# Mutations in a minibinder against Parcubacteria group adenylate kinase

The target is adenylate kinase from the Parcubacteria group.

Target sequence: MSKKEAIIVLGKPGSGKGTQAKLLADKLGFFHFLTSKIGKEFITSHDDPETKKQEDNYKAGVLFDPAWIFGVVIKKTKEILESYSGVVYDGSPRTLYEAERFLPFLSEAVGKDNIIVFEIKVLDEELKKRLVKRLVCAADAEHVFISSEKLKTGDQCPEGDGILKIRDLDDQNIFKVRISEHYTRVVPAIDYLRKNYCFFSINGEQPIEDVHKDISEIYDNRKNKREN

Starting binder sequence: QLFNLDEIFSDDEQEGRKFFEEEVGEEAMEELFEIVEEAALEGSDGVEEASEEIIEEALPDDEVMREALLRYLMQMVNVLREALQ

Structure prediction before any mutation:
């Protein structure tokens, strides 16, 4: 019998969830499911009015329509599970509508006990400090990085979509909209997941390696316990 | 004050309040939460109508943020109603 696993990584924009999802997917040989990228790929291949509205929503910092993105995510998940032993979701589910429909699907596909949720916690005060020193991707405002000697304006975005720039007022407003979306739409989904699934909150106010270590230890300990 | 909000609201919900308070100001947020608390106790659906003028005065040029704030307030009504059960 094939053992399939699903891991969901949650967090506010700028929390480092994408970095952690990628590190975990690489460690486990799982598919890194970046919902924003998959949604954008669908947008580039379709011209219908609803799909065009999703592009406008994304550019304004508003989440994709829950029913629209849910359909995209289900279709892609079925394809991935034919080839991969597990998936790390980065950006899905992001609303209660999605969570209430996606998680039952995942439970049927991989077994409820093979679903684990990690929430990367960073307080708004820490995010504000990070924003002062930040580079943002010109192509995707969710891709935010700390400027350094190794990463600066004009460099290629490490996520691969565009070039890094110093944020301007429009970028700041888009980021505020994305944060407001977190409190109004994502928090109810987080509450649902915490109440109904295996769920761990991770301190995201640490170096990248230490956050990854905390996640890895919880995953490895849980897997050892279940196999014994 | 009708509820002990510190005991009822999660950390995320309290951070949400703080986020919107920075956008609209402390006085506006206190007025909005009085409306939220009354709506939770009465079981009324009148939050949108009661809060409209306050929200429009605080965020006159930002329709997206006005909609986000209203959505947040309606969610907090639900949180308070669940606490009453």
């Amino acid at each position: 019998m094939s053992k399939k696993e699903a891991i969901i990584v949650l967090g506010k924009p700028g929390s480092g969830k994408g970095t952690q999802a990628k590190l975990l997917a690489d460690k486990l040989g799982f598919f890194h499911f970046l919902t924003s990228k998959i949604g954008k790929e669908f947008i580039t291949s379709h011209d219908d009015p609803e799909t065009k509205k999703q592009e406008d929503n994304y550019k304004a910092g508003v989440l994709f329509d829950p029913a629209w993105i849910f359909g995209v995510v289900i279709k892609k998940t079925k394809e991935i599970l034919e080839s991969y032993s597990g998936v790390v979701y980065d950006g899905s589910p992001r609303t209660l509508y999605e969570a209430e429909r996606f998680l039952p699907f995942l439970s049927e596909a991989v077994g409820k006990d093979n679903i684990i949720v990690f929430e990367i916690k960073v307080l708004d005060e820490e995010l504000k400090k990070r924003l002062v020193k930040r580079l943002v991707c010109a192509a995707d405002a969710e891709h935010v990085f700390i400027s350094s000697e190794k990463l600066k304006t004009g460099d290629q975005c490490p996520e691969g979509d565009g070039i890094l720039k110093i944020r301007d007022l429009d970028d700041q407003n888009i980021f505020k909209v994305r944060i407001s979306e977190h409190y109004t739409r994502v928090v109810p989904a987080i509450d649902y997941l915490r109440k109904n699934y295996c769920f761990f909150s991770i301190n995201g106010e640490q170096p990248i390696e230490d956050v990854h270590k905390d996640i890895s230890e919880i995953y490895d300990n849980r897997k050892n316990k279940r196999e014994n | 004050q009708l509820f002990n909000l510190d005991e009822i609201f999660s950390d995320d919900e309290q951070e949400g309040r703080k986020f919107f308070e920075e956008e609209v100001g402390e006085e506006a947020m206190e007025e909005l939460f009085e409306i939220v608390e009354e709506a939770a106790l009465e079981g009324s659906d009148g939050v949108e109508e009661a809060s409209e003028e306050i929200i429009e005065e605080a965020l006159p040029d930002d329709e997206v943020m006005r909609e986000a704030l209203l959505r947040y307030l309606m969610q907090m009504v639900n949180v308070l109603r669940e606490a009453l059960q």

All structures and binding changes described here are predictions from a computational model, not measurements.

## The helix 1 face and neighboring helix 4

Carrying Glu13 to Tyr, the binder is predicted to bind about as well as the starting design, which remains the template. Tyrosine removes a negative charge near target Asp191 and packs on target Val187. Binder Glu15, however, loses its hydrogen bond to target Tyr183, possibly offsetting any gain.

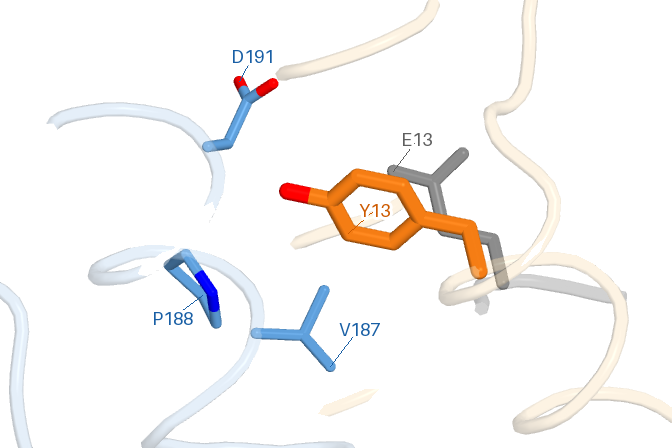
Glu13 to Tyr near target Val187, Pro188 and Asp191, with the old side chain gray, the new one orange and target residues blue. The close-ups each come from a single predicted structure, whose polar contacts are dashed; the discussion ignores those that don't recur across predictions.

For predicted binding, Glu23 to Leu with Tyr72 to Phe is beneficial, and this design becomes the template. In helix 1, Leu23 gives up a salt bridge to target Lys176 and only grazes it, while binder Lys18 loses its bridge to target Glu125. In helix 4, Phe72 is as marginal against target Tyr183 and Thr184 as tyrosine was. These contacts do not explain the gain.

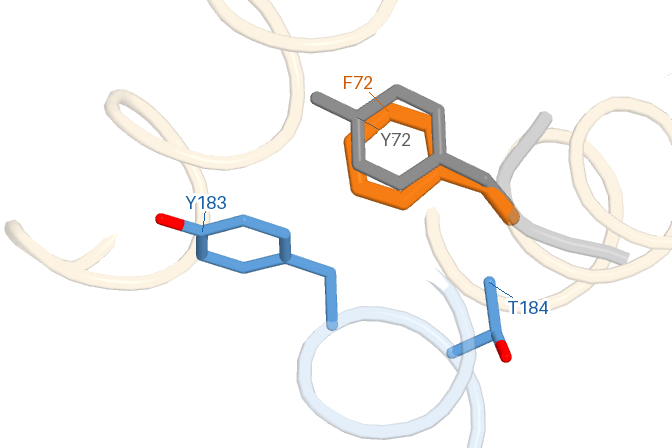
Tyr72 to Phe beside target Tyr183 and Thr184.

Against the template, Phe19 to Val is predicted to leave a far poorer binder. The helix 1 phenylalanine lies against target Lys176, Ile179, Ser180 and Tyr183, whereas the valine design cannot be placed reliably. A small, branched side chain probably cannot cover this broad patch.

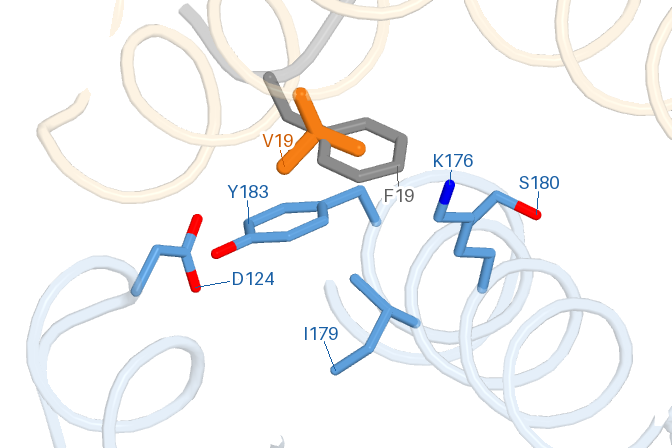
Phe19 to Val among target Lys176, Ile179, Ser180 and Tyr183.

With Phe72 to Ile, the binder is expected to bind worse than the template. Isoleucine packs on target Thr184, which phenylalanine only brushes, and binder Gln75 shifts from target Pro188 to Thr184. Closer contact at position 72 may come at its neighbor's expense.

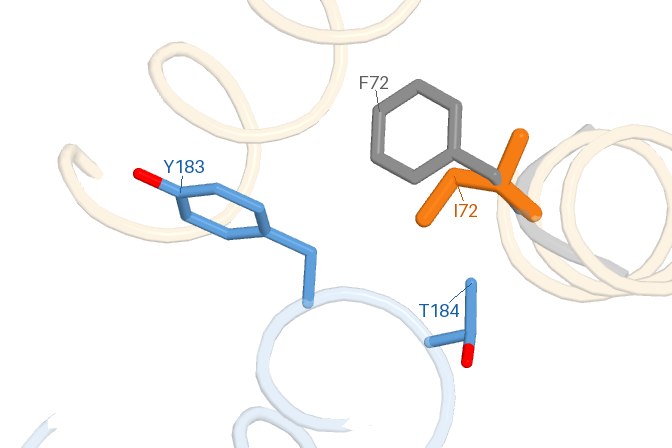
Phe72 to Ile beside target Tyr183 and Thr184.

## The charged patch along helix 1

Asp12 to Asn with Glu13 to Tyr benefits predicted binding, and both mutations enter the template. Asp12 forms salt bridges with target Lys121 and Arg194 but sits near the acidic target Glu119 and Asp191. Neutral Asn12 hydrogen-bonds to both Glu119 and Lys121 and still packs on target Val187. Tyr13 replaces another acid and rests on Val187 and Asp191. Binder Glu15 gains a bridge to Lys121, and binder Phe72 settles on target Tyr183.

Relief of charge repulsion is a plausible cause. Since Tyr13 alone is neutral on the starting design, the gain may need Asn12 or the pair together.

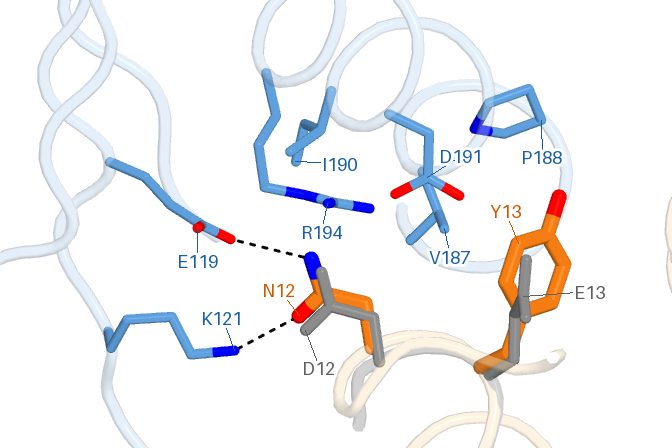
Asp12 to Asn and Glu13 to Tyr near target Glu119, Lys121, Val187, Asp191 and Arg194.

Glu15 to Gln with Gln75 to Arg is predicted to leave a poorer binder than the template. Gln15 still packs on target Tyr183 but loses the salt bridges to target Lys12 and Lys121, although binder Asp11 picks up the latter. In helix 4, Arg75 keeps contact with target Pro188 and trades packing on target Thr184 for a hydrogen bond to its backbone. The lost charge at 15 is a likely cost, though neither mutation is tested alone.

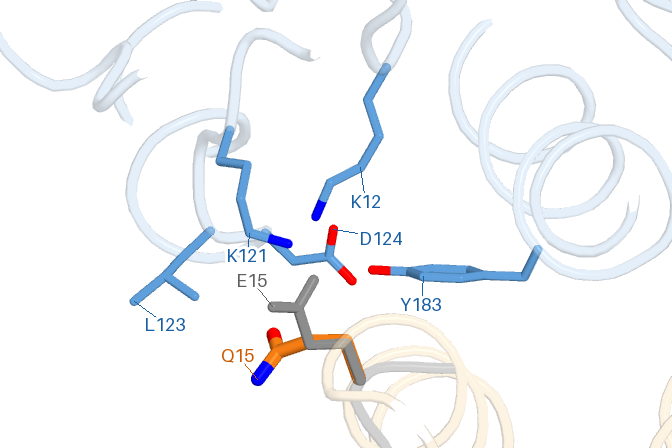
Glu15 to Gln near target Lys12, Lys121 and Tyr183.

## The surface around target Ser180

Carrying Phe19 to Asp and Arg71 to Thr, the binder is predicted to bind far worse than the template. No reliable bound arrangement emerges. The mutations remove both the aromatic ring beside target Tyr183 and the helix 4 arginine that packs on target Thr184. Given the valine result, losing Phe19 could be sufficient.

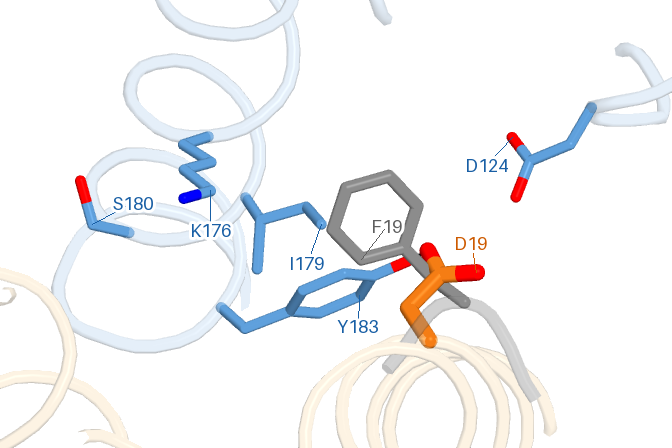
Phe19 to Asp among target Lys176, Ile179, Ser180 and Tyr183.

For modelled binding, Met65 to Glu is detrimental. The helix 4 methionine packs on target Lys176, Val177 and Ser180. Glutamate keeps Lys176 and hydrogen-bonds to Ser180 but loses Val177, and binder Phe19 slips off Lys176. Even with a new salt bridge from binder Arg71 to target Glu181, polar contacts appear not to replace methionine's nonpolar fit.

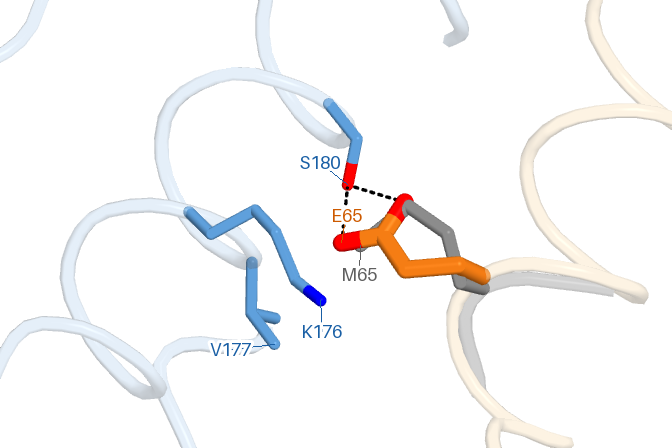
Met65 to Glu against target Lys176, Val177 and Ser180.

Met65 to Tyr with Glu82 to Ala is expected to yield a poorer binder than the template. Tyrosine touches the same target residues as methionine, but binder Phe19 again loses target Lys176, perhaps because the rigid ring alters the fit. Ala82, farther along helix 4, gives up only a glancing contact with target Lys195.

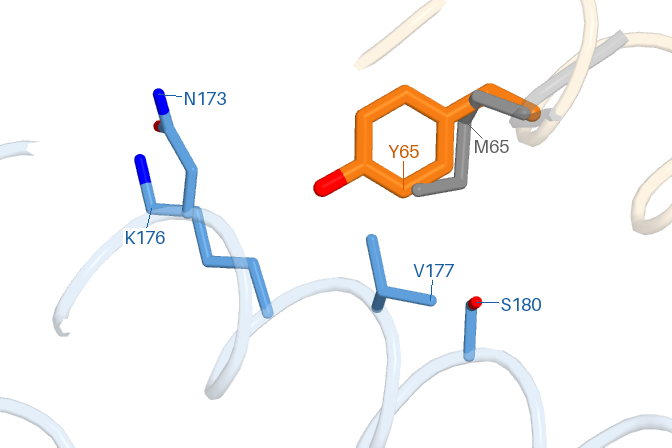
Met65 to Tyr near target Asn173, Lys176, Val177 and Ser180.

With Val64 to Lys and Met65 to Leu, the binder is predicted to bind worse than the template. Lys64 packs on target Val177 as valine does. Leu65 also reaches Val177 but misses target Lys176 and Ser180, and new polar contacts from binder Arg71 do not compensate. Methionine's flexible reach may matter, although the added charge at 64 could contribute.

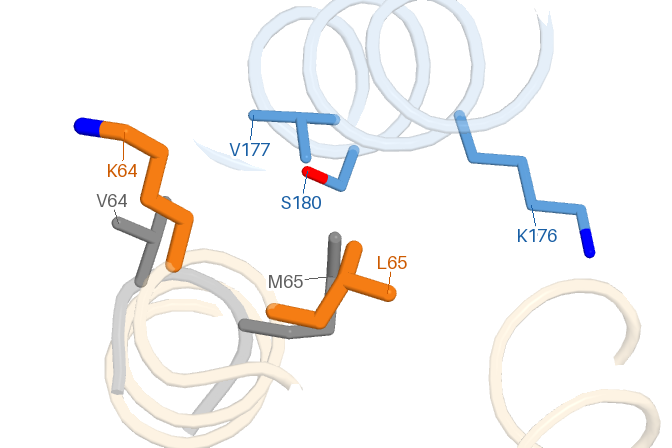
Val64 to Lys and Met65 to Leu beside target Lys176, Val177 and Ser180.

## The surface around target Thr184 and Pro188

Tyr13 to Arg with Gln75 to Lys is detrimental to computed binding. Arg13 keeps target Val187 and forms a salt bridge with target Asp191, while Lys75 packs on target Thr184 and Pro188 as glutamine does. Binder Phe72 moves from target Tyr183 to Thr184. That shift may matter, but the mutated residues' own contacts offer no clear explanation.

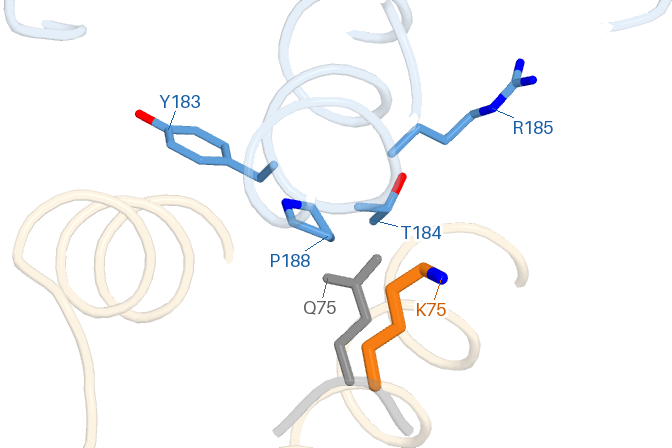
Gln75 to Lys near target Tyr183, Thr184, Arg185 and Pro188.

Against the template, Glu15 to Ile with Gln75 to Ser is predicted to leave a much poorer binder. Ile15 retains target Tyr183 but cannot pair with target Lys12 or Lys121. The short Ser75 loses target Thr184 and scarcely reaches target Pro188. Both helices thus give up contacts, and the cost cannot be assigned to one.

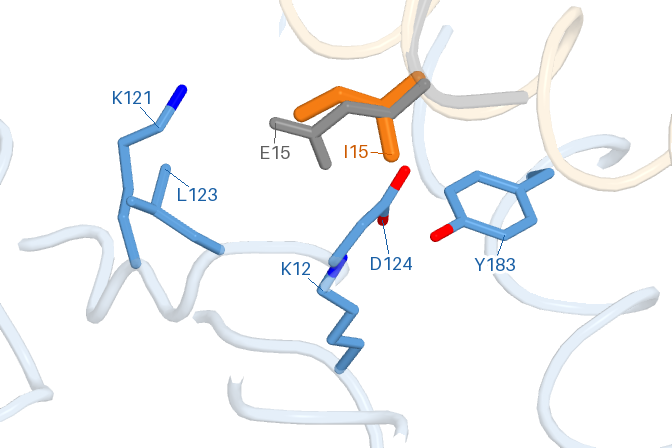
Glu15 to Ile near target Lys12, Lys121 and Tyr183.

Carrying Ser10 to Ala and Arg71 to Gly, the binder is expected to bind worse than the template. Loop position 10 lies only loosely against target Arg194 with either residue. Gly71 removes a positive charge near target Arg185 but also most of the packing on target Thr184, although the backbone of binder Ala68 gains a hydrogen bond there. Lost packing and glycine's weak helix propensity may outweigh these benefits.

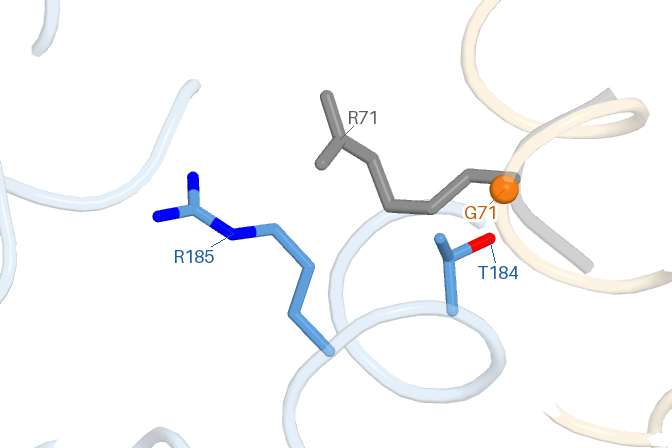
Arg71 to Gly beside target Thr184 and Arg185.

For predicted binding, Gln75 to Asn is beneficial, and the mutation joins the template. Glutamine packs on target Thr184 and Pro188, whereas the shorter asparagine hydrogen-bonds to the Thr184 backbone. Arg75 makes such a bond in a poorer double mutant, so the advantage may lie in forming it with a compact, neutral side chain.

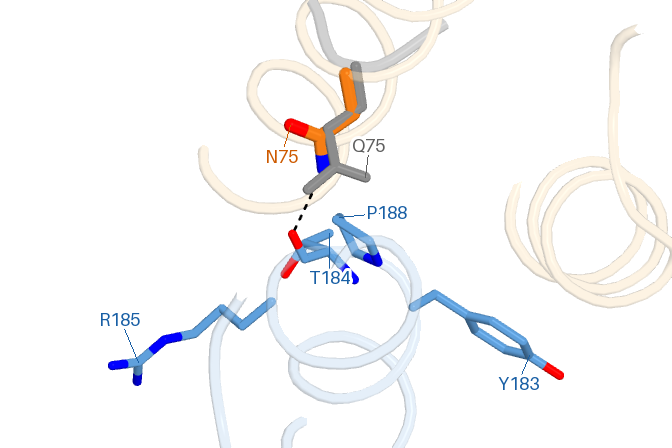
Gln75 to Asn near target Tyr183, Thr184, Arg185 and Pro188.

Gly16 to Val with Asn75 to Gln is predicted to leave a far poorer binder than the template. Gln75 exchanges the backbone hydrogen bond for packing on target Pro188, undoing the preceding mutation. In helix 1, Val16 packs on target Tyr183 and Val187, where glycine only skims Tyr183. Binder Arg71 and Glu82 gain salt bridges, but binder Phe19 loses target Lys176. The drop exceeds that expected from the reversal alone, suggesting that valine hinders close approach.

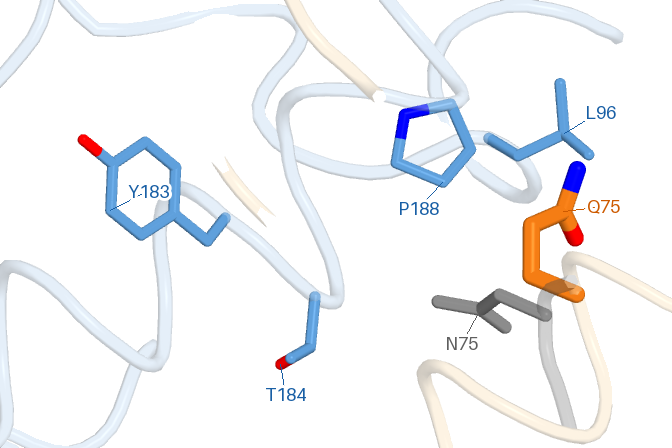
Asn75 to Gln near target Tyr183, Thr184 and Pro188.

## What the predictions favor

The best design carries Asp12 to Asn, Glu13 to Tyr, Glu23 to Leu, Tyr72 to Phe and Gln75 to Asn. Its interface is confidently modelled, and it is predicted to bind far better than the starting design.

Final binder sequence: QLFNLDEIFSDNYQEGRKFFEELVGEEAMEELFEIVEEAALEGSDGVEEASEEIIEEALPDDEVMREALLRFLMNMVNVLREALQ

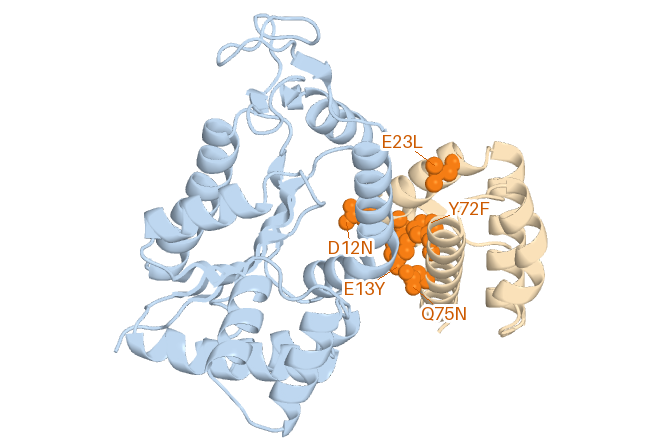
The final complex, with the target pale blue, the binder pale orange and side chains that differ from the start as orange spheres.

The predictions favor a nonpolar center, with a large aromatic side chain at binder position 19 spanning target Lys176 to Tyr183, and a flexible methionine at 65 over target Lys176, Val177 and Ser180. Binder Phe72 is preferred to isoleucine, and Leu23 accompanies it in an improved design. Binder Val64 and Arg71 supply packing on target Val177 and Thr184, and position 16 appears to need very little bulk.

Around this center, the favored binder has neutral Asn12 and Tyr13 near target Glu119 and Asp191, acidic Glu15 facing target Lys12 and Lys121, and a short amide, Asn75, at the target Thr184 backbone.

The predictions argue against shrinking Phe19, replacing Met65 and, less directly, removing the charge of Glu15 or enlarging Gly16. Extra salt bridges appear in several designs predicted to bind worse, so they are a poor reason to disturb the central packing.